# Designing a minibinder for an Actinomycetes DUF3024 domain-containing protein

Target sequence: MKLANHEDIVQAIHDCREVVVEWRSQDDGGTIQRRRCAPMDYALSRRFHDQAPRYHFFDFESDSGWNHPLSLLSSQIERVEVLESTFDPAMFVTWDTRRSPWVLPRSTWGDHN

Starting binder: QEYLEALENLDEDDKEIFEEFVDKVSEEFLAIDVSDEELASLTKDAFSQYLLAHPAGGDGKDSEFSKEWRKALNEIIKYFIKKRQ

Predicted complex (target, then binder):
Amino acid sequence: MKLANHEDIVQAIHDCREVVVEWRSQDDGGTIQRRRCAPMDYALSRRFHDQAPRYHFFDFESDSGWNHPLSLLSSQIERVEVLESTFDPAMFVTWDTRRSPWVLPRSTWGDHN
Amino acid sequence: QEYLEALENLDEDDKEIFEEFVDKVSEEFLAIDVSDEELASLTKDAFSQYLLAHPAGGDGKDSEFSKEWRKALNEIIKYFIKKRQ
Repeated sequence: MKLANHEDIVQAIHDCREVVVEWRSQDDGGTIQRRRCAPMDYALSRRFHDQAPRYHFFDFESDSGWNHPLSLLSSQIERVEVLESTFDPAMFVTWDTRRSPWVLPRSTWGDHN
Repeated sequence: QEYLEALENLDEDDKEIFEEFVDKVSEEFLAIDVSDEELASLTKDAFSQYLLAHPAGGDGKDSEFSKEWRKALNEIIKYFIKKRQ
């Protein structure tokens, strides 16, 4: 199910705008997490097999410092706030993006999309 | 091959994710001349990028991995450390 501001998130992907994501974690009784992220897509996950589309993000604030991919059901998301600040996709997208099954357009990401 | 046993504990879709990842990086990672610690870090970073690309992020505090996923990744790292030239 799409969030009420889905189209703002789609535009944020195109415009390379950072977002703040607030969500209920599945691993600790549903405490609210709040992280600065890059929005990546709205699509099925290869990890979760329930055929429910998820919002995918790159979490800049990962506690581990390396485990950045985040894939959330809309029911887990309290809020996605689009920021004025931007990200450079080249900082973390280092592969030929045509090999990814990403659904949402990102022609502005250049050679990495 | 201890990582193959860890993969067998996963459901078929998850096993496929790990097998594809290993197939993608093995030639490079078995040949790379870095420390064991650096290889572990590179493997984690490469896996993170793989999960972005196919998308398969977690839904917990730090993109939480299940116990089986953590074991599978750790066994793959051990495999690369042990087998590289």

Every structure and effect described here is a computed prediction, not a measurement.

## The binder's long loop and flanking helices

The starting binder is our reference until a design improves on it. With methionine in place of Glu20 and tyrosine in place of Asp59, it is expected to be a much weaker binder. No reliable pose emerges. Glu20 originally forms a salt bridge with the target's Arg46 and Asp59 lies against the target's Gln26 and Phe48, so either loss could matter.

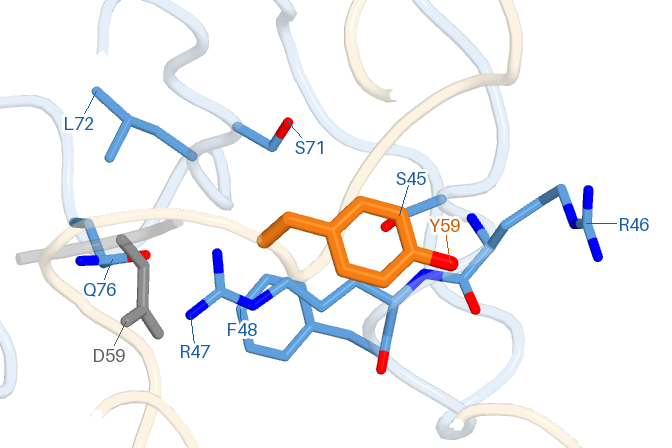
Tyrosine (orange) in place of Asp59 (gray), overlaid on the earlier pose near the target's Arg47, Phe48 and Gln76 (blue). Dashes in these pictures mark polar contacts in a single prediction; some don't hold up in repeat predictions, and the text doesn't count them.

Threonine in place of Ser48, with lysine in place of Gly60, leaves predicted binding about the same. Thr48 trades the target's Trp66 for its His68 and Pro69, while Lys60 trades a backbone hydrogen bond to the target's Trp23 for packing on Gln26 and Asp27. The exchanges may simply cancel.

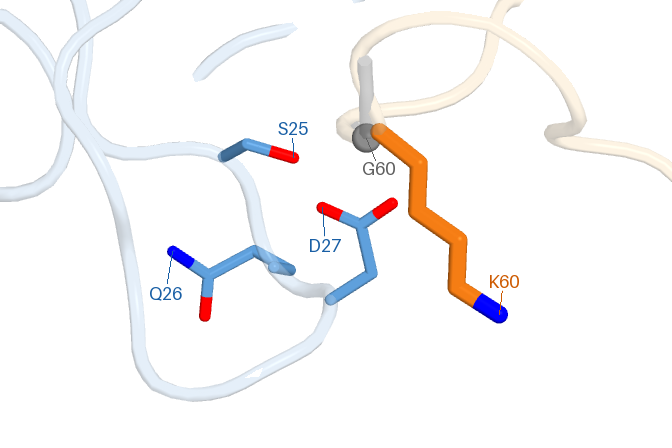
Lysine in place of Gly60, with the target's Ser25, Gln26 and Asp27.

Glutamate in place of Ala56 is expected to give a much weaker binder. Alanine rests against the target's Arg47, but the mutant cannot be placed with confidence. Despite the nearby positive charge, there may be too little room for glutamate.

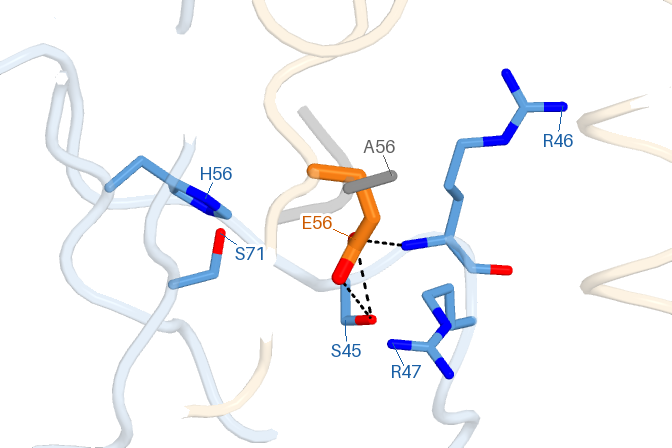
Glutamate in place of Ala56, with the target's Arg46, Arg47 and His56.

A design with serine in place of Ala53 and glutamate in place of Asp59 is also expected to bind much more weakly, with no dependable pose. Ala53 packs against the target's Trp95, where a hydroxyl may be unwelcome, and lengthening residue 59 could disturb the loop's backbone hydrogen bonds.

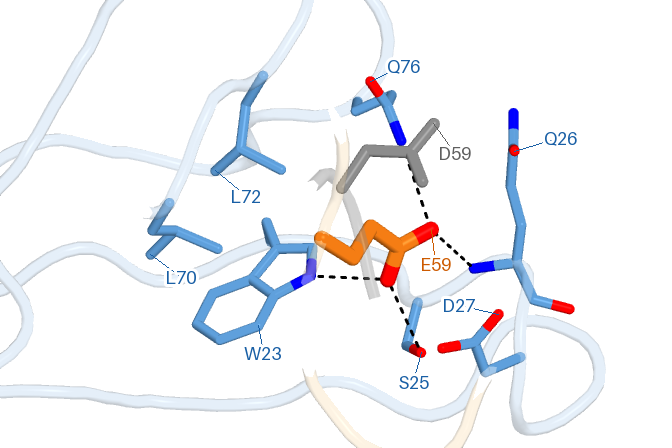
Glutamate in place of Asp59, with the target's Trp23, Gln26 and Gln76.

Asparagine in place of Pro55 is expected to make a stronger binder. Like proline, it packs on the target's His56 and pairs backbones with Arg46, but it adds hydrogen bonds to the target's Asp41 and Trp102. Its amide probably satisfies polar groups that proline's ring cannot. This design becomes the reference.

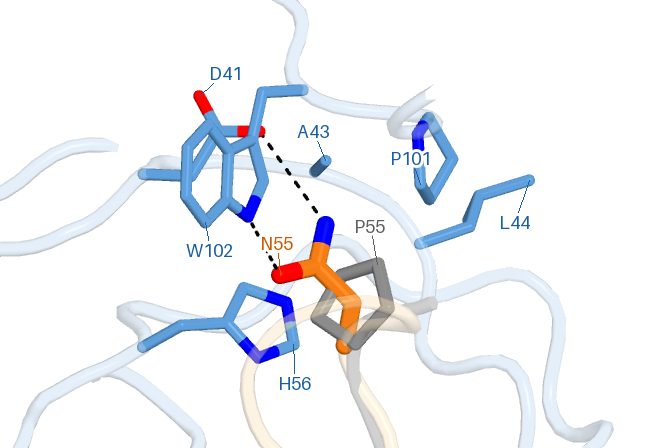
Asparagine in place of Pro55, with the target's Asp41, His56 and Trp102.

## Around the target's Asp27, Arg46 and Trp66

With glutamine in place of Tyr50 and serine in place of Asp62, we expect a weaker binder. Tyr50 only grazes the target, and glutamine makes no consistent contact. Ser62 loses aspartate's hydrogen bond to the target's Gln26, and the salt bridge from binder Lys61 to target Asp27 disappears, suggesting a loosened loop.

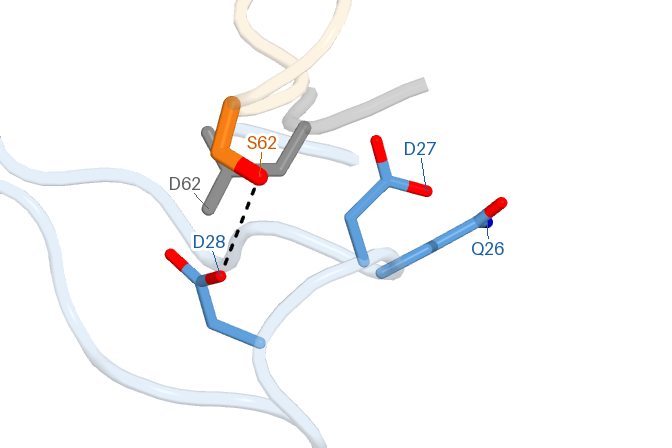
Serine in place of Asp62, with the target's Gln26, Asp27 and Asp28.

Phenylalanine in place of Asp45, with arginine in place of Lys61, is expected to yield a weaker binder. Phe45 merely brushes the target's Met91 and Phe92, and Arg61 touches the target's Asp27 without lysine's salt bridge. Binder residues 47 and 48 also stop packing on the target's Trp66, which may contribute.

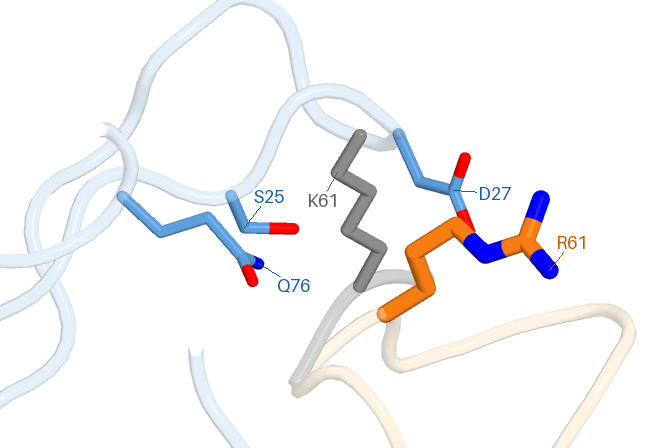
Arginine in place of Lys61, with the target's Ser25, Asp27 and Gln76.

Put glutamine in place of Glu16 and arginine in place of Leu73, and the design is expected to be a much weaker binder. Its pose is uncertain. Glu16 hardly reaches the target, whereas Leu73 packs on the target's Trp66, making that hydrophobic contact the likelier cause, though the mutations are not separated.

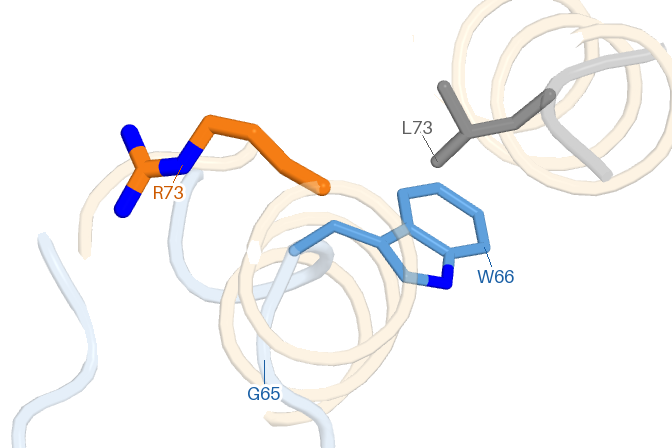
Arginine in place of Leu73, overlaid on the earlier pose beside the target's Gly65 and Trp66.

Glycine in place of Ala56 is expected to make a weaker binder. In the reference, alanine packs against the target's Arg46, which glycine scarcely touches. Taken with the glutamate result, this suggests a snug site suited to a methyl group, although glycine's flexibility could also hurt.

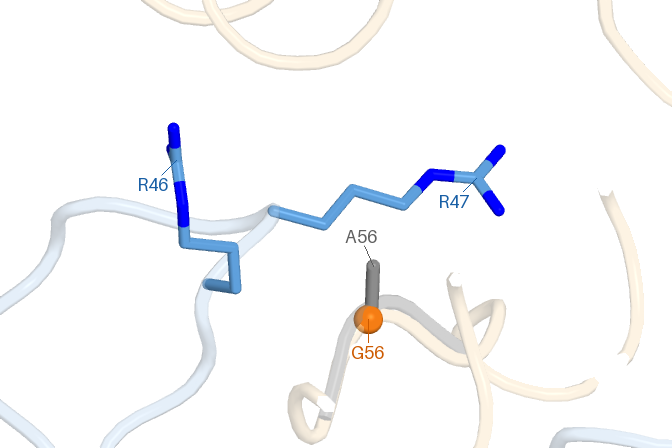
Glycine in place of Ala56, with the target's Arg46 and Arg47.

The design with glutamate in place of Lys61 and aspartate in place of Arg70 is expected to be a stronger binder. Glu61 gives up the salt bridge but hydrogen-bonds to the target's Ser25 and the backbone of Gln26 and Asp27, perhaps offsetting Asp27's like charge. Asp70 hydrogen-bonds to the target's Trp66, where arginine only packed. Either could be responsible, and both enter the reference.

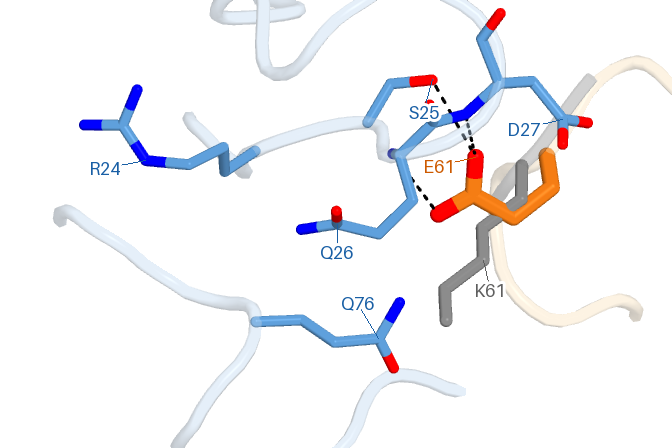
Glutamate in place of Lys61, with the target's Ser25, Gln26 and Asp27.

Tryptophan in place of Asp59, with histidine in place of Glu61, is expected to produce a much weaker binder. Residue 59 still packs on the target's Phe48 but loses its backbone hydrogen bond to Gln76. His61 abandons glutamate's partners for the target's residues 62 to 64 and His68, so the loop apparently no longer seats as before.

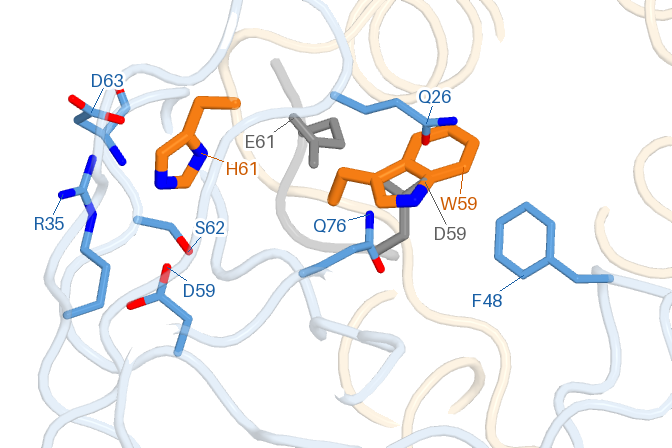
Histidine in place of Glu61 and tryptophan in place of Asp59, with the old binder overlaid on the new pose near the target's Gln26, Phe48 and Asp63.

## The binder's second and third helices

With lysine in place of Leu52 and aspartate in place of Glu61, a much weaker binder is expected. The pose changes, and neither new residue holds a contact. Leu52 sits among the target's Met40, Phe58, Pro69, Phe92 and Trp95, where burying a charge would be costly, and aspartate may be too short for glutamate's hydrogen bonds.

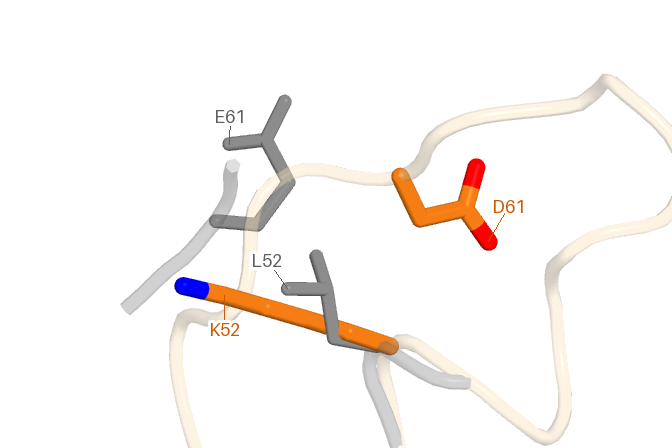
Aspartate in place of Glu61 and lysine in place of Leu52, with the old binder overlaid on the new pose and no target residue near enough to draw.

Alanine in place of Ile17, with serine in place of Asp45, is expected to give a weaker binder. Isoleucine packs on the target's Arg46, which alanine barely reaches. Residue 45 contributes little contact in either form, so the lost packing is the more plausible cause.

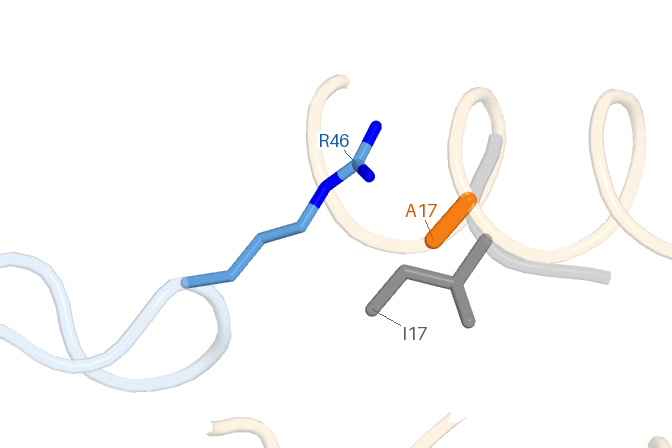
Alanine in place of Ile17, with the target's Arg46.

Combining alanine in place of Leu52 with asparagine in place of His54 is expected to make a stronger binder. Ala52 keeps leucine's hydrophobic partners except the target's Trp95, which now packs against the binder's Phe21, Val25 and Ala46. Asn54 hydrogen-bonds to the target's Arg46, which histidine only skimmed. The smaller residue 52 may allow a closer fit, but the credit cannot be divided, and the reference takes both.

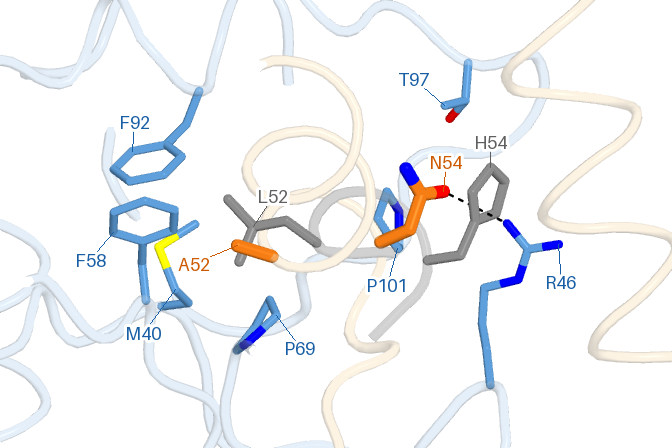
Alanine in place of Leu52 and asparagine in place of His54, with the target's Met40, Arg46, Phe58, Pro69 and Phe92.

## The loop beside the target's Arg47 and Asp41

Methionine in place of Glu64 is expected to leave a weaker binder. Glutamate packs on the target's Arg47 and Phe48 and forms a salt bridge with that arginine. Neutral methionine makes only a backbone hydrogen bond to it, so the charge probably matters.

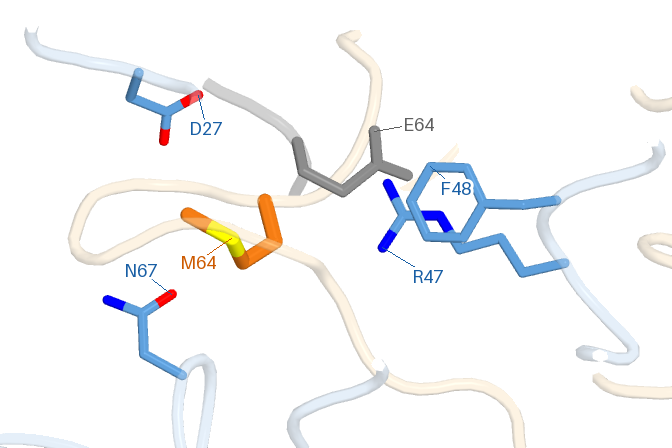
Methionine in place of Glu64, with the target's Arg47 and Phe48.

With leucine in place of Asn55 and tyrosine in place of Phe65, the design is expected to be a weaker binder. Leu55 packs on the target's His56, Pro101 and Trp102 but cannot supply the hydrogen bond to Asp41. Tyr65 loses phenylalanine's packing on the target's Trp66 and His68. Both losses may count.

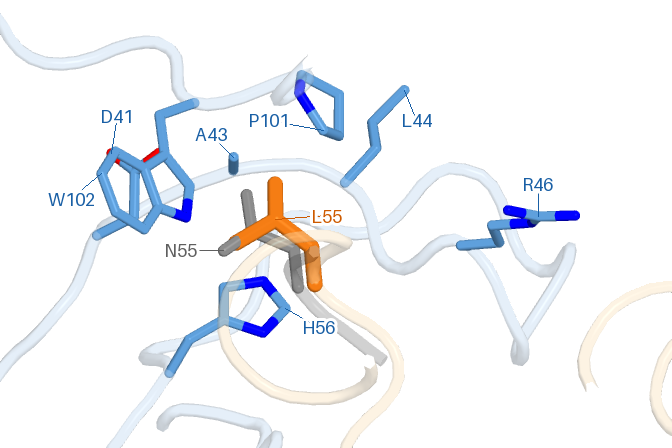
Leucine in place of Asn55, with the target's Asp41, His56, Pro101 and Trp102.

## What this target wants

The best design carries Ala52, Asn54, Asn55, Glu61 and Asp70. It has a confidently modelled interface and is expected to be a much stronger binder than the starting one.

Final binder: QEYLEALENLDEDDKEIFEEFVDKVSEEFLAIDVSDEELASLTKDAFSQYLAANNAGGDGEDSEFSKEWDKALNEIIKYFIKKRQ

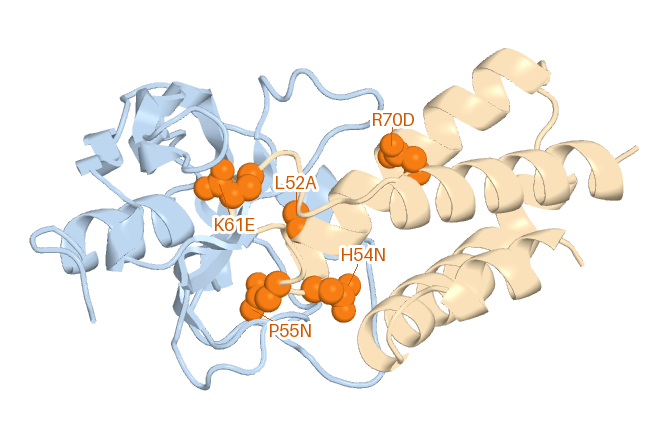
The final complex, with the target pale blue, the binder pale orange and the mutated side chains as orange spheres.

The predictions favor a small nonpolar residue at binder position 52, facing the target's Met40, Phe58, Pro69 and Phe92, and hydrophobic side chains at 65 and 73 against its Trp66. Around the target's Arg46 and Arg47, they favor the binder's Ile17, Asn54, Ala56 and acidic Glu20 and Glu64. Hydrogen-bonding side chains suit the remaining sites: Asn55 for the target's Asp41, Glu61 for its residues 25 to 27, and Asp70 for its Trp66.

The evidence is cleanest at binder positions 55, 56 and 64, each mutated alone. The predictions argue against enlarging or removing Ala56's methyl group and against neutralizing Glu64. More tentatively, since these mutations come in pairs, they disfavor replacing Asp59 or putting a positive charge at 52 or 73.